Researcher: A methionine on the target, a WXG100 family type VII secretion target from Bacteroidales, touches both helices of this 67-residue minibinder.

The target sequence is: MAHEVNVRNEEELIAFAQALNGLSNAMVQNFNKAKAEMYRVNEGWNDEQNQQFMQQFEQSVQVINQIGQMMNDYSAYMRRYAAAIQQVKNIR

The starting binder is: SELEKMRKELQKKMKKLKKKWKLAKKLMDVIEKFHGAENDFVKKQYKLMNEAEDLIDDILDLYEEMQ

Computed backbone of the complex, before any changes:
Amino acid sequence: MAHEVNVRNEEELIAFAQALNGLSNAMVQNFNKAKAEMYRVNEGWNDEQNQQFMQQFEQSVQVINQIGQMMNDYSAYMRRYAAAIQQVKNIR
Amino acid sequence: SELEKMRKELQKKMKKLKKKWKLAKKLMDVIEKFHGAENDFVKKQYKLMNEAEDLIDDILDLYEEMQ
């Protein structure tokens, strides 16, 4: 039979997986809103600070997208782990 | 055991995510400098990032307790 921590982990793993997906979606959505605002402001600015800002912001886009994908992938892994714990419990 | 392998892999994944998280926080410092700390998108992004970091730490702490 599963260890006490293992029994609790399956329920907590599912809750954590849901939270990871929710935070991933919220972070990406908010970042996209921030990006849209930056492009709007940039239409009115044409200087060196704005150019450097846009370059750094493009780097941020890549990192945020990578993190969102990792969070979603790891959420899926956590759900698989929860299912594996349930299978062990059902065998015994 | 298979469960032990999955626990170790989850820990590895969360540590990898936390490493990438530190990079994302550095990039937010740059955005904050251009928009200001009181910008609504900046404030909300930091809040979400802090919540995510706390969640990652909670997962790591739970896994460490099992070890």

What are the comparisons based on?

Modeller: Every structure and binding outcome here is computed by a predictive model rather than measured. Each mutant is compared with the running best, initially the starting binder.

Researcher: Leu48, on the binder's second helix, rests against target Ala26 and Met27. What does phenylalanine in place of Leu48 do?

Modeller: It underperforms badly in silico. The ring keeps both contacts and reaches target Asn30, but is probably too bulky for this spot.

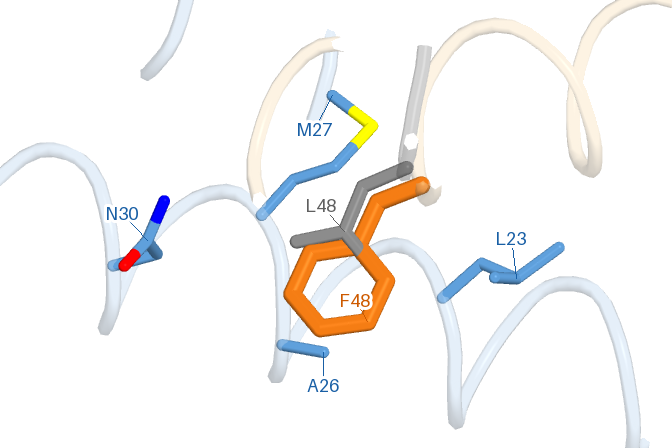
Phenylalanine (orange) in place of Leu48 (gray), with target Leu23, Ala26, Met27 and Asn30 in blue. Throughout, dashed lines are the polar contacts of just the one model drawn; the text goes by what most predictions agree on, which may be fewer bonds.

Researcher: What about glutamine in place of Ala52, which only grazes target Leu23, Met27 and Met71?

Modeller: That mutant is far inferior by the score. Glutamine hydrogen-bonds to the target's Met27 backbone and Asn30, and the binder sits differently. A long polar side chain may not fit the original arrangement, whatever bonds it offers.

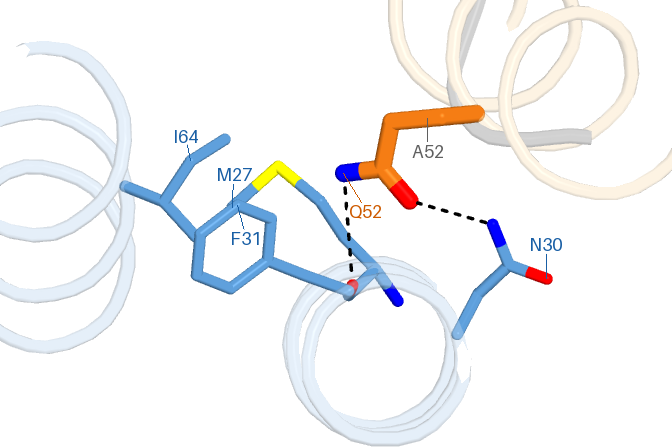
Glutamine in place of Ala52, the old binder overlaid on the new pose, with target Met27, Asn30, Phe31 and Ile64.

Researcher: Binder Ile59 touches target Phe16 and Met78. How does threonine in place of Ile59 fare?

Modeller: It is expected to hurt. Threonine hardly reaches either residue, which suggests it is too small and polar for this greasy patch.

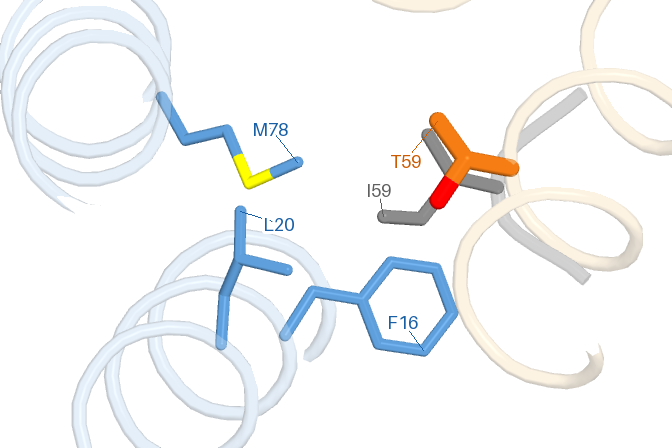
Threonine in place of Ile59, with target Phe16, Leu20 and Met78.

Researcher: And methionine in place of Leu48, the leucine against target Ala26 and Met27?

Modeller: It underperforms in silico. Methionine keeps those contacts and adds target Asn30, while distant binder Met6 loses a backbone hydrogen bond to target Tyr77. Leucine's compact, branched shape seems to fit better than a longer chain.

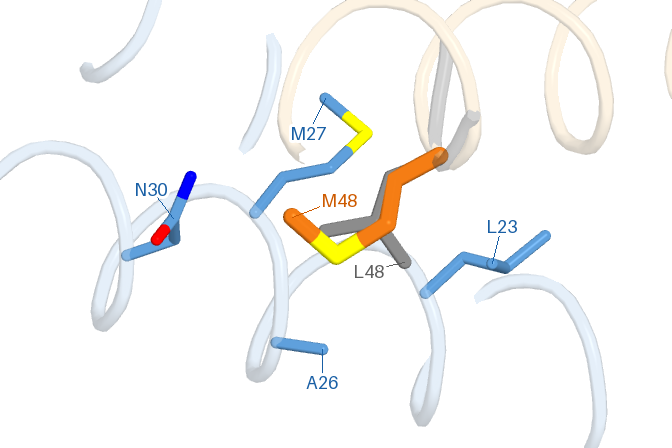
Methionine in place of Leu48, with target Leu23, Ala26, Met27 and Asn30.

Researcher: On the binder's first helix, Trp21 meets target Met27 and Ile67. What comes of tyrosine in place of Trp21?

Modeller: The two are level by the score, so tryptophan stays. Tyrosine adds target Met71, but binder Gln45 loses its hydrogen bond to the target's Met27 backbone, and these changes may offset each other.

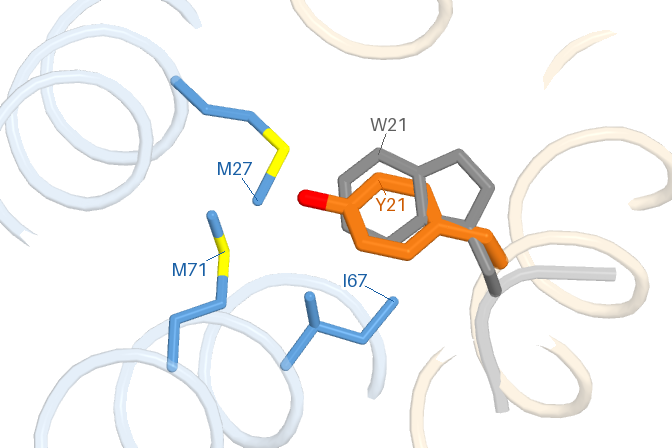
Tyrosine in place of Trp21, with target Met27, Ile67 and Met71.

Researcher: What about tryptophan in place of Met14, which leans on target Tyr74?

Modeller: That is expected to hurt a great deal. The ring also reaches target Leu20 and Met78, but binder Met6 loses its backbone hydrogen bond, and contacts shift as far away as binder Phe41. The extra bulk probably disturbs how the helices sit.

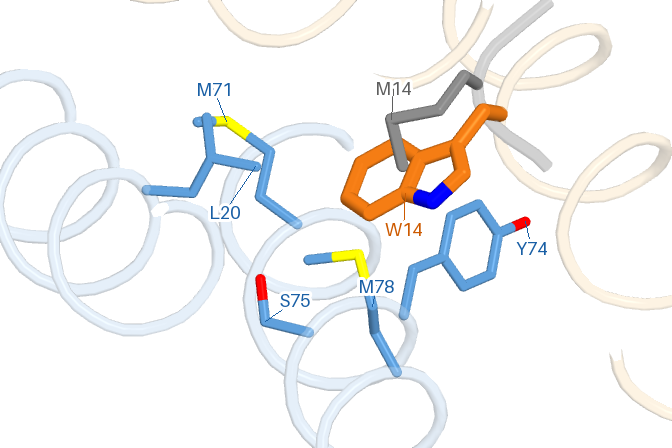
Tryptophan in place of Met14, with target Leu20, Met71, Tyr74, Ser75 and Met78.

Researcher: And valine in place of Trp21, the ring against target Met27 and Ile67?

Modeller: This mutant outperforms in silico and becomes the running best. Valine keeps only target Ile67, while binder Phe41 trades target Lys33 and Glu37 for Asn30 and Phe31. Removing a large ring may let the binder settle more snugly, which tyrosine would not allow.

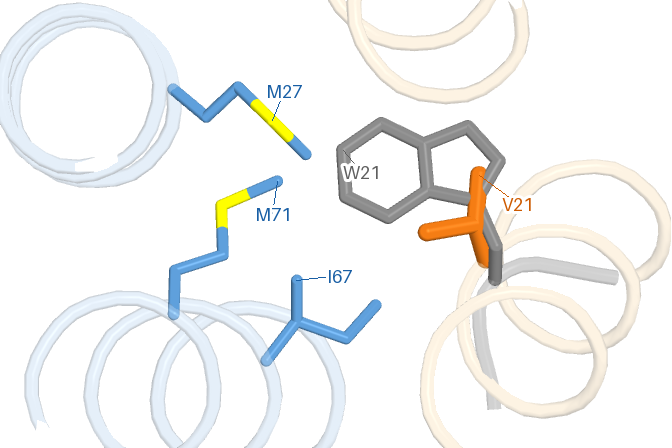
Valine in place of Trp21, with target Met27, Ile67 and Met71.

Researcher: At the end of the first helix, binder His35 now touches target Met38 and Phe53. How does methionine in place of His35 compare?

Modeller: It is superior by the score and joins Val21 in the running best. Methionine has the same partners, and binder Gln45 and Ala52 gain packing against target Met27. A flexible nonpolar chain likely suits those hydrophobic partners better than polar histidine.

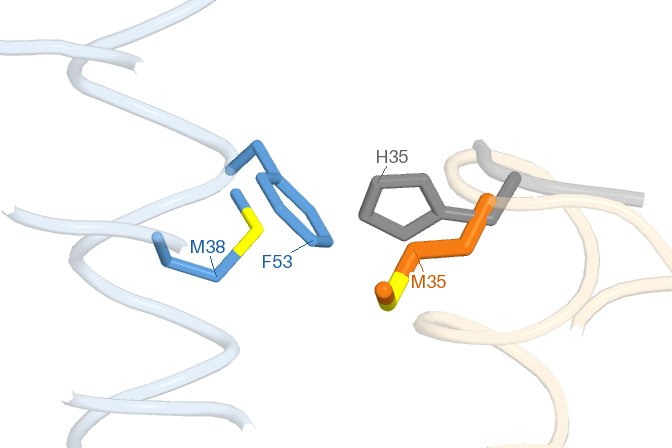
Methionine in place of His35, with target Met38 and Phe53.

Researcher: What about valine in place of Ile59, which now contacts target Phe16, Leu20 and Met78?

Modeller: It makes little difference in silico, so isoleucine stays. Valine loses target Leu20 but holds the others. Since it is about threonine's size, polarity looks like the larger problem with threonine, although the surrounding binder differs.

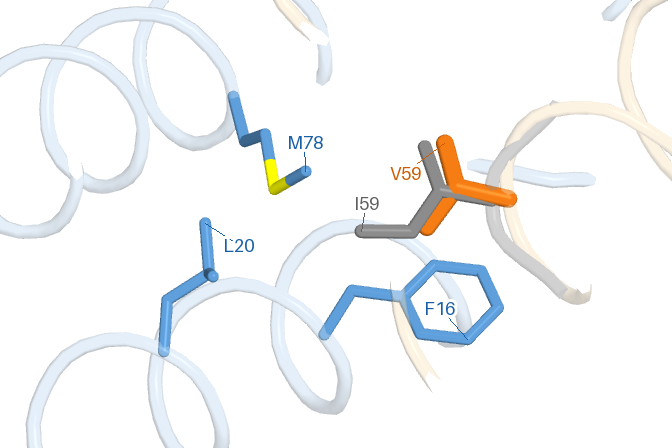
Valine in place of Ile59, with target Phe16, Leu20 and Met78.

Researcher: Near the binder's C-terminus, Leu62 lies against target Glu12 and Phe16. What does asparagine in place of Leu62 do?

Modeller: It is expected neither to help nor to hurt, and is not kept. Asparagine retains target Phe16, while binder Tyr63 gains contact with that ring and a hydrogen bond to the target's Asn9 backbone, perhaps compensating.

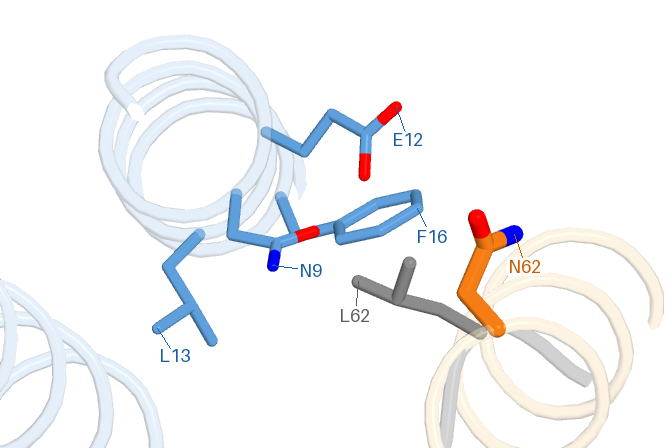
Asparagine in place of Leu62, with target Asn9, Glu12, Leu13 and Phe16.

Researcher: And phenylalanine in place of Leu27, which touches target Gln59, Ser60 and Val63?

Modeller: They are comparable by the score, and leucine remains. The ring keeps target Ser60 and Val63, so this partly polar surface appears to accept either shape.

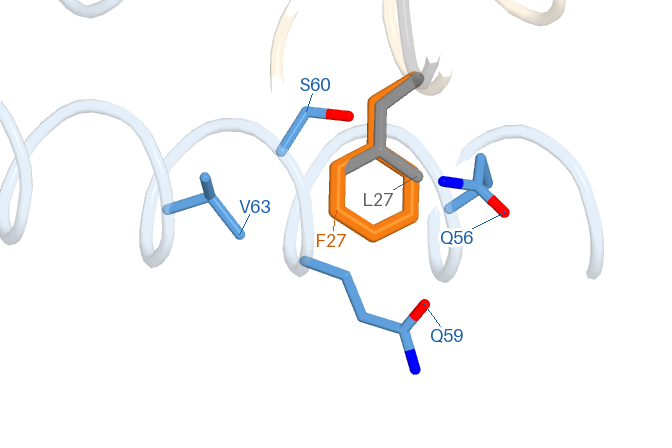
Phenylalanine in place of Leu27, with target Gln56, Gln59, Ser60 and Val63.

Researcher: Binder Phe34 sits against target Phe53. How does histidine in place of Phe34 fare?

Modeller: It roughly matches the running best in silico, without replacing it. Histidine meets the same target ring, suggesting that either flat side chain serves.

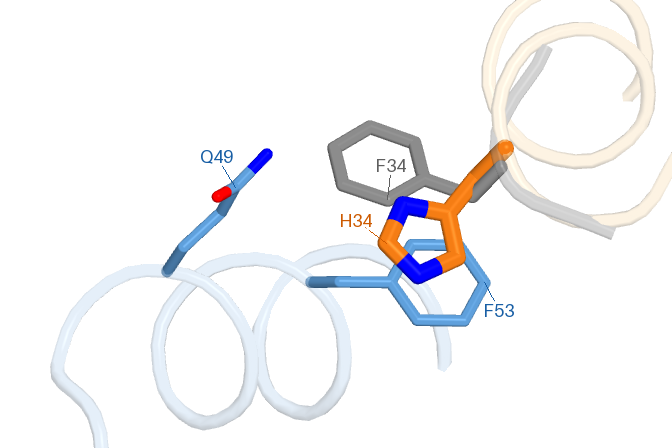
Histidine in place of Phe34, with target Gln49 and Phe53.

Researcher: What about asparagine in place of Leu10, which nestles among target Tyr77, Met78 and Tyr81?

Modeller: It is about even by the score, so leucine stays. Asparagine only brushes those residues, and binder Met6 loses its hold on target Tyr77. Despite some gains elsewhere, the contacts don't explain this tolerance.

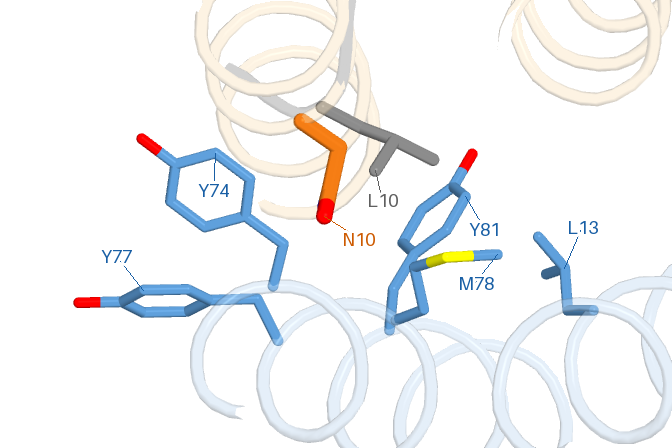
Asparagine in place of Leu10, with target Leu13, Tyr74, Tyr77, Met78 and Tyr81.

Researcher: Binder Lys20 hydrogen-bonds to target Gln66 and lies along Ile67 and Met70. What follows from phenylalanine in place of Lys20?

Modeller: Little change is expected, and lysine is retained. The ring touches the same residues without the hydrogen bond, so nonpolar packing may make up for it.

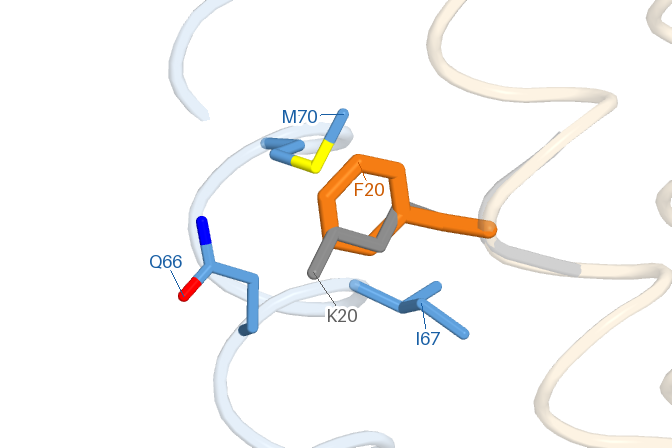
Phenylalanine in place of Lys20, with target Gln66, Ile67 and Met70.

Researcher: And leucine in place of Met49, which now just skims target Met27?

Modeller: The substitution is neutral in silico and is left out. Leucine rests more fully on target Met27, but binder Ala52 loses that contact, possibly cancelling the gain.

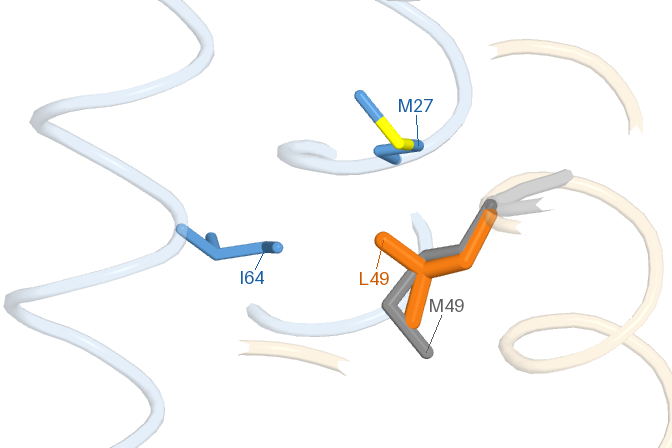
Leucine in place of Met49, with target Met27 and Ile64.

Researcher: Binder Leu48 still meets target Ala26 and Met27. What does proline in place of Leu48 do?

Modeller: By the score it is greatly inferior. Proline keeps only target Met27, and target Asn30 loses both its backbone hydrogen bond with binder Phe41 and its contact with binder Lys44. Lacking an amide hydrogen, proline probably distorts the second helix.

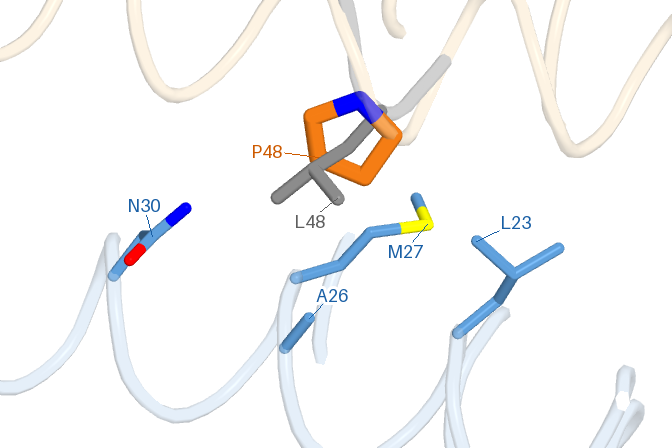
Proline in place of Leu48, with target Leu23, Ala26, Met27 and Asn30.

Researcher: How about leucine in place of Arg7, which leans on target Tyr81?

Modeller: The two perform alike in silico, so arginine stays. Leucine touches the same ring, which suggests the positive charge is dispensable.

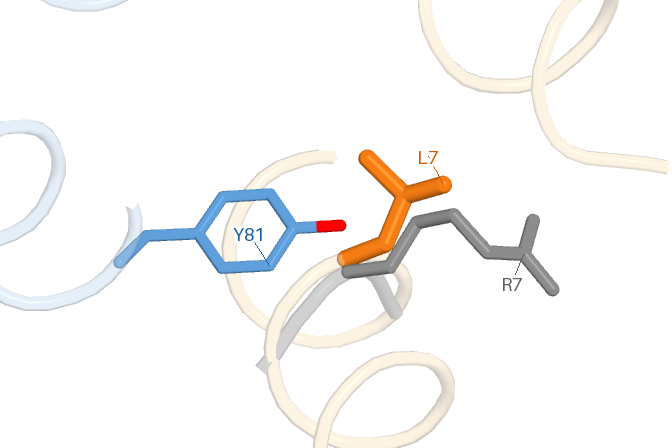
Leucine in place of Arg7, with target Tyr81.

Researcher: Near the binder's N-terminus, Leu3 contacts target Tyr81, Ala84, Ile85 and Val88. What of isoleucine in place of Leu3?

Modeller: It is essentially tied by the score and is not adopted. Isoleucine loses target Tyr81 but covers the rest of this nonpolar patch, which is apparently enough.

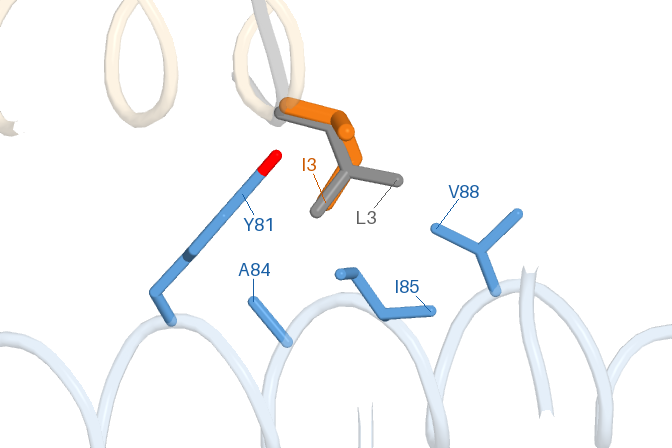
Isoleucine in place of Leu3, with target Tyr81, Ala84, Ile85 and Val88.

Researcher: And arginine in place of Lys13, which runs along target Tyr74 and Tyr77?

Modeller: No real effect is expected, and lysine remains. Arginine keeps both contacts, presumably through its similarly long chain, and comes near the like charge of target Arg80 at no evident cost.

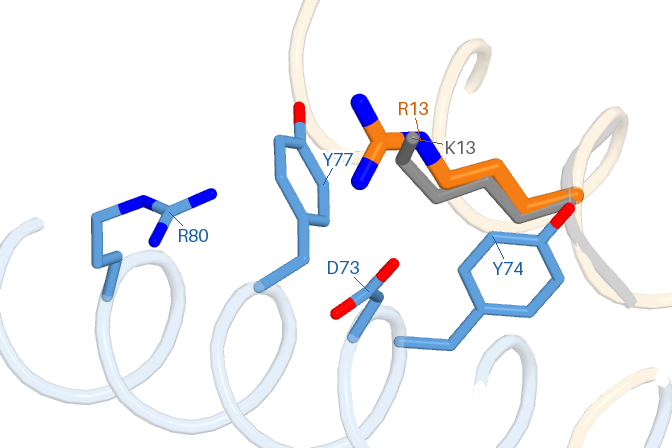
Arginine in place of Lys13, with target Asp73, Tyr74, Tyr77 and Arg80.

Researcher: Which design ranks highest overall?

Modeller: The one with valine in place of Trp21 and methionine in place of His35. It far outperforms the starting binder in silico, and its interface is predicted with confidence.

Its sequence is: SELEKMRKELQKKMKKLKKKVKLAKKLMDVIEKFMGAENDFVKKQYKLMNEAEDLIDDILDLYEEMQ

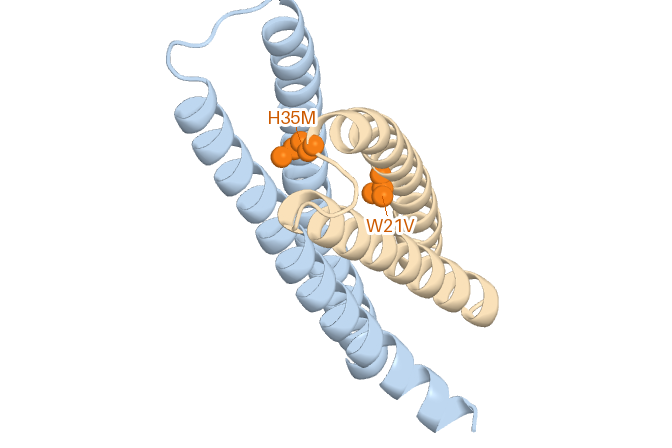
The final complex, with the target pale blue, the binder pale orange, and binder Val21 and Met35 as orange spheres.

Researcher: What does this target want from a binder?

Modeller: The predictions favor two helices presenting a long, mostly nonpolar face. On the first, binder Leu3, Met6, Leu10, Met14 and Leu17 cover the target's tyrosine-rich stretch, while binder Ile31 meets target Phe31, Phe53 and Phe57. On the second, binder Phe41 and Gln45 hydrogen-bond to target Asn30, and binder Leu55 and Ile59 cover target Phe16 and Leu20. Several of these are never varied, so their roles rest on modelled contacts alone.

The favored binder side chains are a small valine at 21, a flexible, nonpolar methionine at 35, leucine at 48, a tiny alanine at 52, and isoleucine or valine at 59. Positions 3, 7, 10, 13, 20, 27, 34, 49 and 62 each tolerate the one alternative examined.

The predictions argue against tryptophan at 14, larger side chains or proline at 48, glutamine at 52 and threonine at 59. Fit appears to matter more than reach, since a side chain can touch more of the target and still leave the design inferior by the score.